Client: The target is an acyl carrier protein from Bacillota: MRNKILQILKENVFELLNKDIDENTKLISTGYLESFDVINLITLFEKEFNIDIKLEEIELSSFETVIAMEELIKYYVK
The starting nanobody is: QVQLVESGGGLVQAGGSLRLSCGASGTTSRIAFLGWYRQASGKQRELVASILLPDYKEYADSVKGRFTISRDNAKNTVYLQMNSLKPEDTAVYYCKAYVILSGEVYDYWGQGTQVTVSS

Predicted complex (target, then binder):
Amino acid sequence: MRNKILQILKENVFELLNKDIDENTKLISTGYLESFDVINLITLFEKEFNIDIKLEEIELSSFETVIAMEELIKYYVK
Amino acid sequence: QVQLVESGGGLVQAGGSLRLSCGASGTTSRIAFLGWYRQASGKQRELVASILLPDYKEYADSVKGRFTISRDNAKNTVYLQMNSLKPEDTAVYYCKAYVILSGEVYDYWGQGTQVTVSS
Repeated sequence: MRNKILQILKENVFELLNKDIDENTKLISTGYLESFDVINLITLFEKEFNIDIKLEEIELSSFETVIAMEELIKYYVK
Repeated sequence: QVQLVESGGGLVQAGGSLRLSCGASGTTSRIAFLGWYRQASGKQRELVASILLPDYKEYADSVKGRFTISRDNAKNTVYLQMNSLKPEDTAVYYCKAYVILSGEVYDYWGQGTQVTVSS
């Protein structure tokens, strides 16, 4: 799961194209992810993992790290 | 086919208040971001206030403590309460949305509403 999340980030977030990131890299507080990126990632995760994320239930902190994104996805995959 | 319609602009004296509304209409869609931007004559459009996801709010430094953004999800409406208005708040105010539609993200703008603050 983590490697797929990392792949999606590097393929779809221009700021991350040339960066070495890992599962602990801060992505929101650094400014690497902007509002559009967060929303686009939601759609990409829904497609990749066949899940339906409820926007009213998620916090921006779920996008701070790959680990946080993995926890978000695991909540919906079941 | 998402439309954003602003209302509530007008002429007001310095120190006064206005409440802007932006209603979203169209086919089924998920609104992930709602924001207010403004453009004063001869200047670039700037972010004033926004809500990302359910309740992450941001404000421009120039309006903190005076402006409040809120939303009514049942009506797909965002509001901007503008208090203690100053002449430098004079601008066209635009509503913006990021919308998830058919697995893609789209941005939509309203047509704008004029706010004029007289001294």
Where do they meet?

Consultant: The nanobody's CDR loops cover the target's helical stretch from S35 to E46 and the segment from I53 to L60, a hydrophobic surface with acidic neighbors. Numbering is sequential along each chain, with no antibody scheme, and mutations are always in the binder. All structures and outcomes here are computed predictions, untested by experiment.

Client: What does R30->G do? This CDR1 arginine forms a salt bridge with target E46 and a hydrogen bond to the target's I53 backbone.

Consultant: It is predicted to weaken binding sharply, leaving no reliable pose. Glycine can make neither side-chain interaction, so the arginine is probably an anchor.

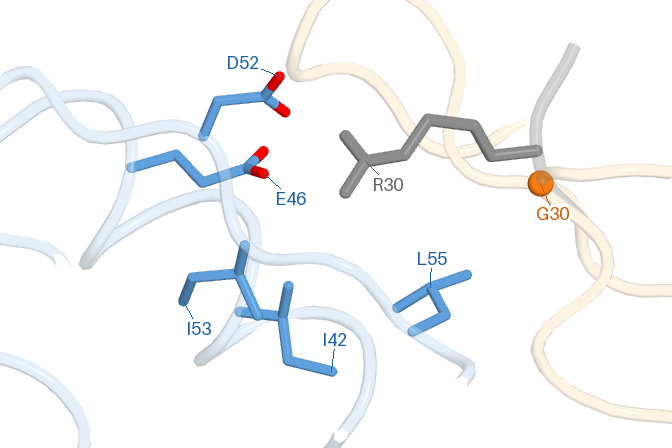
R30->G near target E46, D52 and I53, with the old side chain gray, the new orange and the target blue. These views use one predicted model apiece and draw its polar contacts as dashes; the text counts only contacts that most of the models share.

Client: And I100->S? In CDR3, I100 rests against target I39, T43 and L55.

Consultant: That is expected to reduce affinity greatly. Serine hydrogen-bonds to target T43 but loses I39 and L55. The polar bond apparently cannot replace the hydrophobic packing.

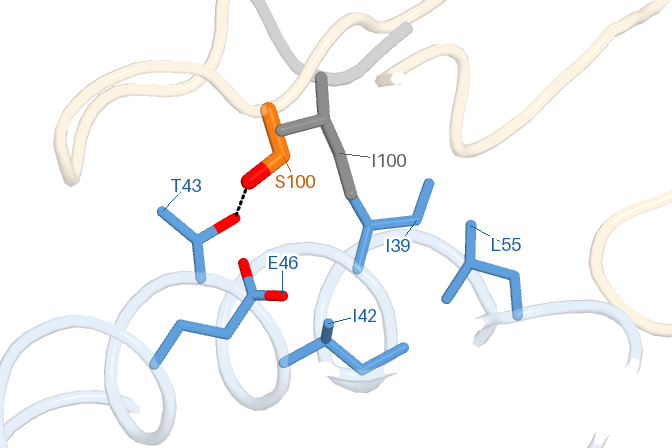
I100->S beside target I39, T43 and L55.

Client: V105, also in CDR3, touches target F36, I39 and N40. What about V105->G?

Consultant: The variant is predicted to bind much more weakly, with no settled placement. Glycine likely uncovers the hydrophobic patch and loosens the loop.

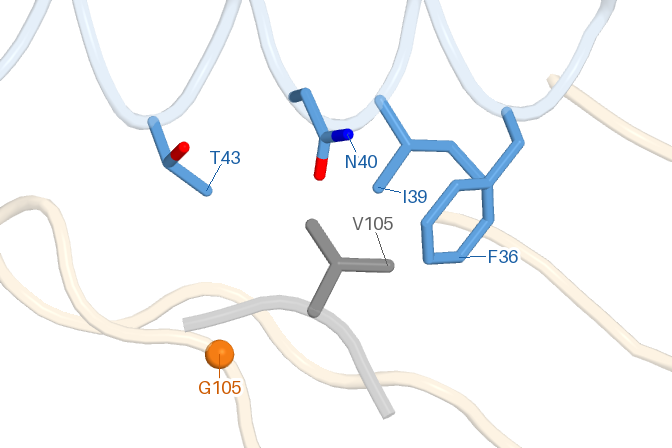
V105->G beside target F36, I39 and N40.

Client: Take I31->M + L53->V + P54->T. I31 grazes target L55, while in CDR2, L53 meets target I58 and P54 target E56.

Consultant: Together they are predicted to destabilize the complex severely, and no dependable pose emerges. The shorter valine may fall short of target I58, but the mutations cannot be separated.

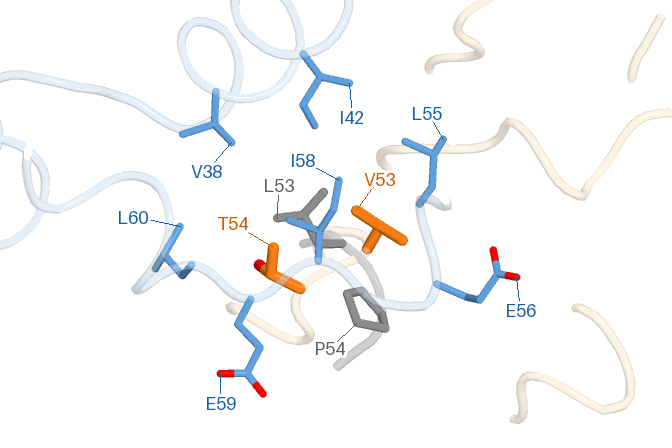
L53->V + P54->T near target E56 and I58.

Client: What about P54->R alone, replacing the proline against target E56?

Consultant: This is predicted to strengthen binding and becomes the baseline. Arginine keeps that contact, adds a salt bridge to target E59 and forms a backbone hydrogen bond with target I58. Its charge likely suits this acidic loop, and unlike proline it has a backbone NH to offer.

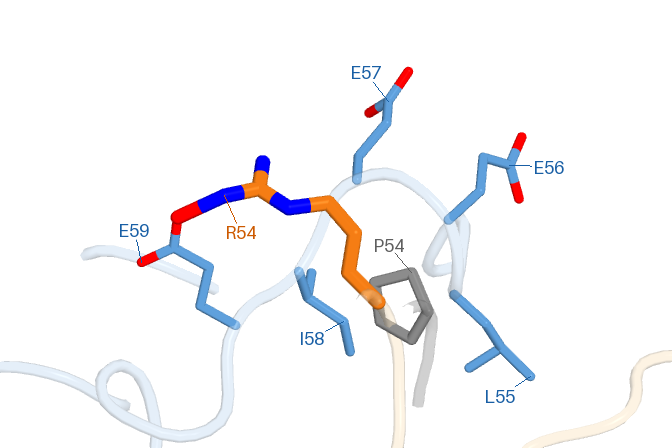
P54->R beside target E56, I58 and E59.

Client: Next is L52->Q + G103->D + V105->F. L52 contacts target S35, I39 and L60, G103's backbone hydrogen-bonds to target K47, and V105 covers target F36 and I39.

Consultant: Expected affinity drops steeply, and the placement is uncertain. Lost hydrophobic packing, an acid near target E46 or a crowding ring could each contribute.

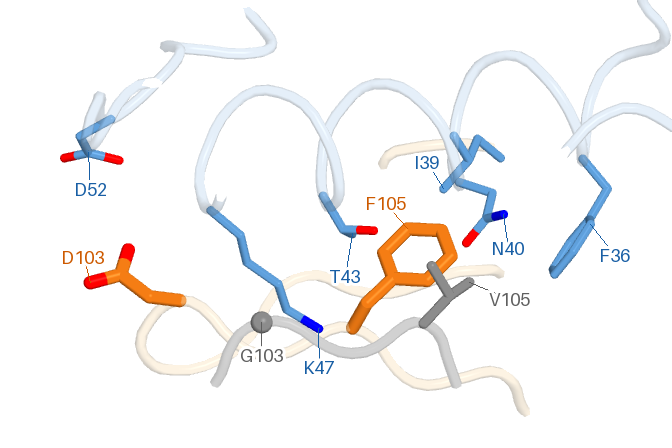
G103->D + V105->F overlaid on the earlier pose, near target F36, I39 and K47.

Client: And Y56->D + Y98->F? Y56 in CDR2 lies on target L60, and Y98 in CDR3 on target F36 and I39.

Consultant: The pair is predicted to weaken binding drastically, without a credible pose. Aspartate facing a leucine on an acidic target is the likelier cause, though it is not isolated.

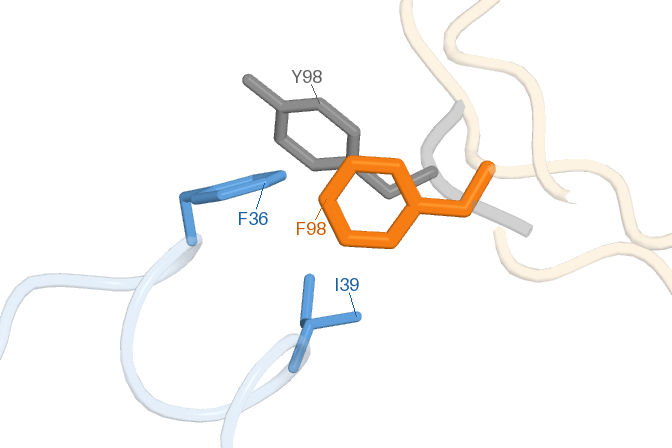
Y98->F overlaid on the earlier pose, beside target F36 and I39.

Client: Consider R54->P + L101->P + V105->I. R54 engages target E56, I58 and E59, L101 has no lasting contact, and V105 touches target F36 and I39.

Consultant: This variant is predicted to bind more weakly. Isoleucine also reaches target N40 and T43, but proline 54 retains only target E56, and binder I100 leaves target I39. Those losses plausibly outweigh the gain.

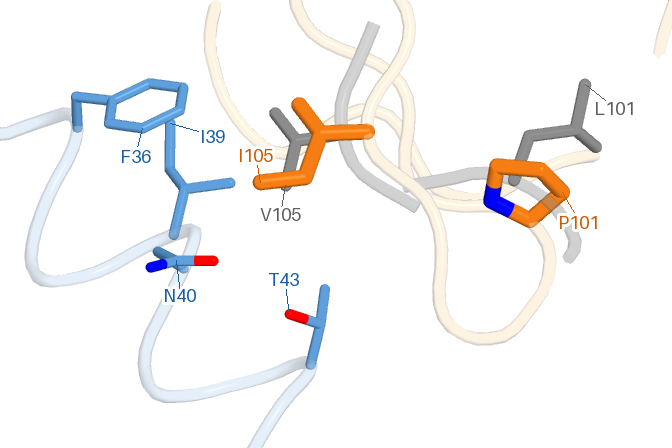
L101->P + V105->I near target F36, I39, N40 and T43.

Client: How about Y56->W + Y98->V, replacing the tyrosines on target L60 and on target F36 and I39?

Consultant: They are expected to reduce affinity. Tryptophan adds target I28, E34 and S35, while valine keeps only I39. Binder G103 loses its hydrogen bond and binder D55 nears the like-charged target E59, so the wider contact may come at the expense of fit elsewhere.

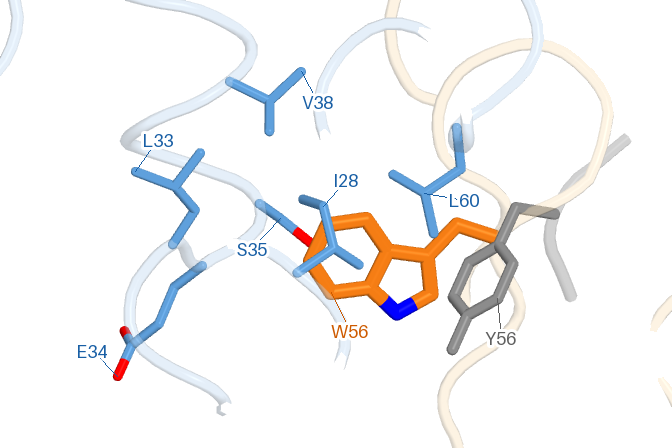
Y56->W among target I28, E34, S35 and L60.

Client: What of Y56->L + G103->H + E104->L? Y56 touches target L60, G103 bonds to target K47, and E104 has no regular partner.

Consultant: The set is predicted to destabilize the complex. Leucine 56 keeps target L60, and histidine hydrogen-bonds to target E46. Binder R54, however, loses its backbone bond to target I58, which may be the cost.

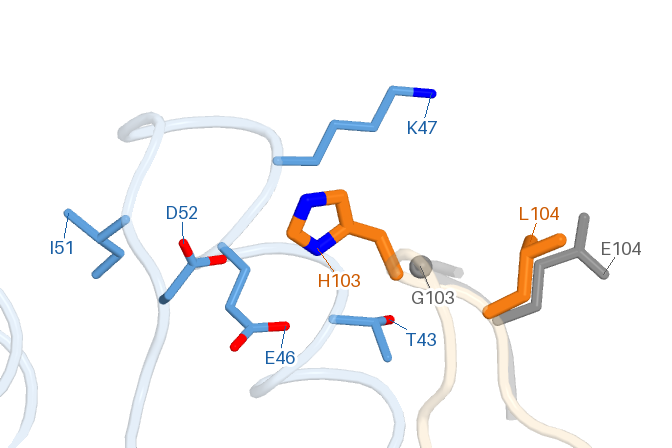
G103->H + E104->L near target E46 and K47.

Client: In CDR1, S29 makes no steady contact and F33 just brushes target I39. What does S29->R + F33->M do?

Consultant: It is expected to enhance affinity, and both mutations join the baseline. Methionine settles against target I39, and arginine skims target D52, L55 and E56, although binder V105 leaves target F36. Flexible packing or favorable charge could explain the gain.

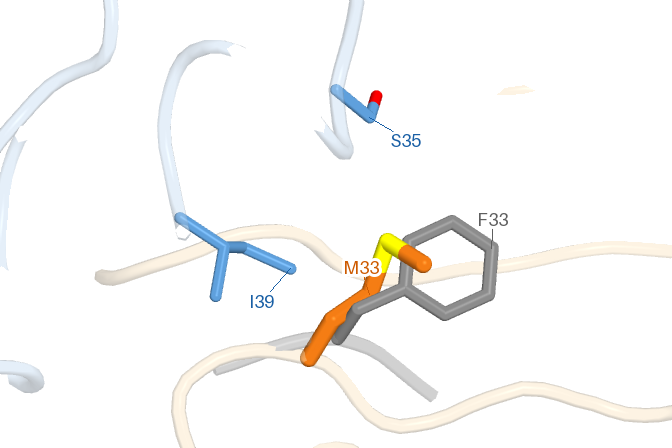
F33->M beside target S35 and I39.

Client: Then L53->Y + R54->P + E58->S? L53 sits on target I42 and I58, R54 spans target E56 to E59, and E58 grazes target S35.

Consultant: Binding is predicted to weaken greatly, with no trustworthy pose. Proline removes the charge pairing, and tyrosine may be too large for leucine's place.

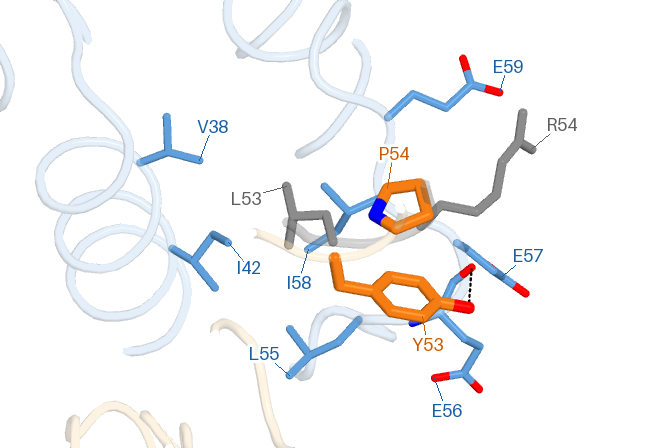
L53->Y + R54->P near target I42, I58 and E59.

Client: And D55->S + Y98->Q + G103->Y? D55 has no stable contact, Y98 covers target F36 and I39, and G103 now only brushes target T43.

Consultant: This variant is predicted to bind more tightly and is the new baseline. Serine hydrogen-bonds to target E59, glutamine keeps target I39, and tyrosine lies against target E46 and K47. Removing a repulsive charge and covering more surface may both help, but no single mutation can be credited.

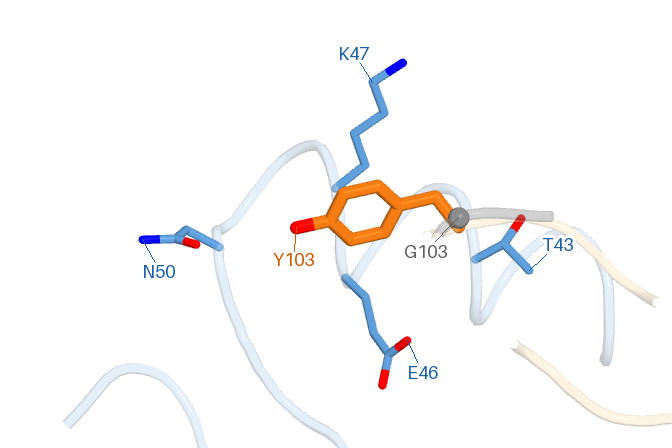
G103->Y beside target T43, E46 and K47.

Client: What about R29->K + L52->Q? R29 skims target L55 and E56, and L52 rests on target S35 and I39.

Consultant: Affinity is expected to fall. Lysine makes the same light contacts, while glutamine hydrogen-bonds to target S35 but gives up I39. Again, trading hydrophobic packing for a polar bond seems unfavorable.

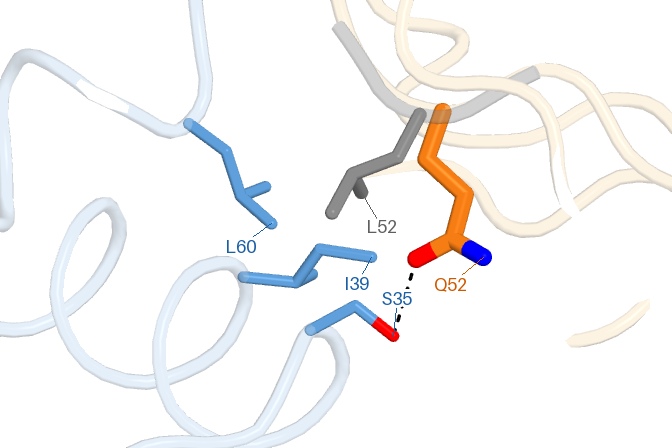
L52->Q beside target S35, I39 and L60.

Client: Take R54->L + Y103->F. R54 holds target E56 to E59, and Y103 meets target E46 and K47.

Consultant: That is predicted to destabilize the complex. Phenylalanine preserves the tyrosine's contacts, but leucine keeps only target E56, and binder L53 slips off target I42 and L55. The missing arginine is the likelier cause.

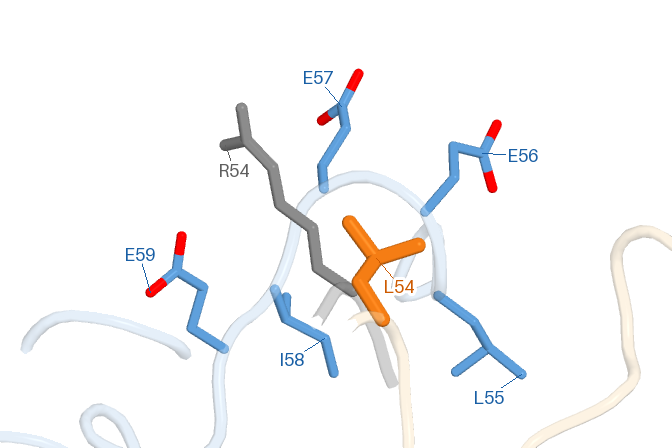
R54->L beside target E56, I58 and E59.

Client: And R30->P + L53->R + E58->L? R30 pairs with target E46 and D52 and bonds to target I53. L53 touches target I42, L55 and I58, and E58 brushes target S35.

Consultant: The prediction is far weaker binding, with no well-defined pose. The variant removes an apparent anchor and probably pushes a charge into a hydrophobic patch.

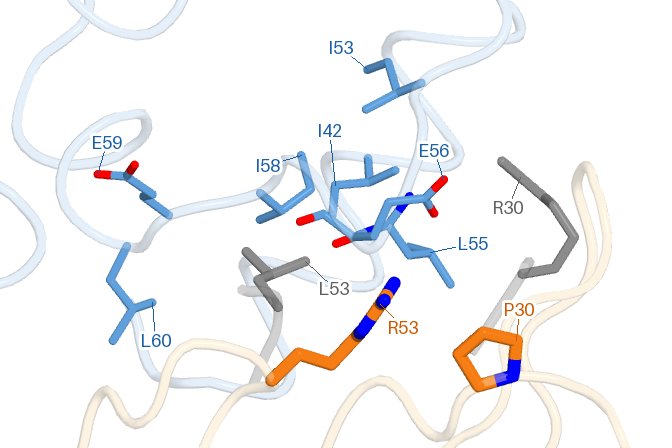
R30->P + L53->R near target I42, I53, L55 and I58.

Client: What if M33->F + R54->P restores two starting residues? M33 now only grazes target I39, while R54 still engages target E56 to E59.

Consultant: This is expected to reduce affinity sharply. Phenylalanine finds no steady contact, proline hardly reaches target E56 and I58, and binder S55 loses its bond to target E59. CDR2's hold on the acidic loop seems to depend on arginine.

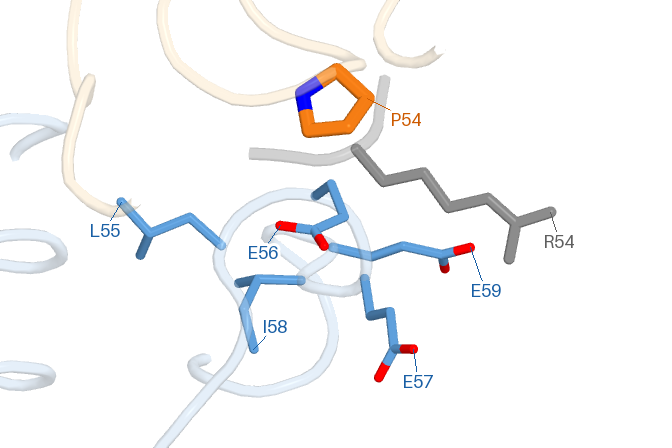
R54->P beside target E56, I58 and E59.

Client: How does L52->R + R54->L + Y56->L fare? L52 touches target S35 and I39, R54 the acidic loop, and Y56 target L60.

Consultant: It is predicted to destabilize the complex severely, and no convincing pose remains. Swapping leucine and arginine likely mismatches both sites, with charge facing target I39 and a hydrophobic group facing target E59.

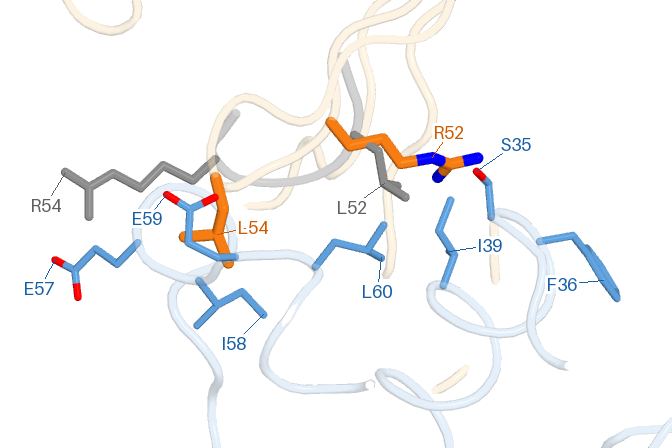
L52->R + R54->L overlaid on the earlier pose, near target S35, I39 and E59.

Client: Which design comes out best?

Consultant: The one carrying S29->R + F33->M + P54->R + D55->S + Y98->Q + G103->Y, predicted to bind much more tightly than the start, with a confidently modelled interface: QVQLVESGGGLVQAGGSLRLSCGASGTTRRIAMLGWYRQASGKQRELVASILLRSYKEYADSVKGRFTISRDNAKNTVYLQMNSLKPEDTAVYYCKAQVILSYEVYDYWGQGTQVTVSS

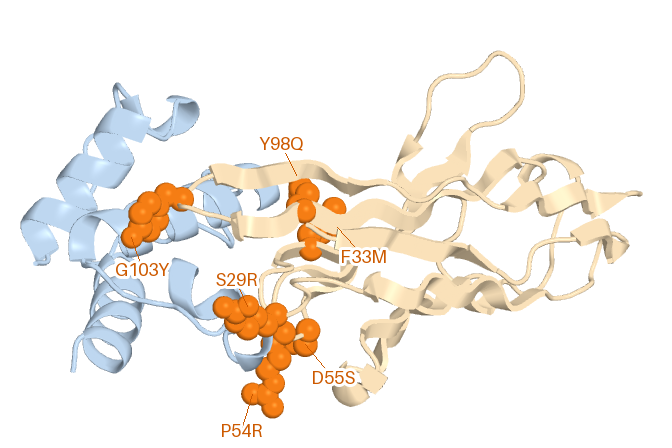
The final complex, with the target pale blue, the binder pale orange and changed side chains as orange spheres.

Client: So what does this target want?

Consultant: The predictions favor a hydrophobic center flanked by positive charges. Binder L52, L53, I100 and V105 supply aliphatic side chains against target I39, I42, L55 and I58. Binder R30 pairs with target E46 and D52, and R54 with target E59. With less certainty, because they changed only in combinations, the predictions favor a small hydrogen-bonding residue at binder position 55 and tyrosines at 56 and 103, while 98 tolerates glutamine. Avoid removing either anchoring arginine, shrinking the central side chains or making them polar, and placing acids near the target's acidic loop.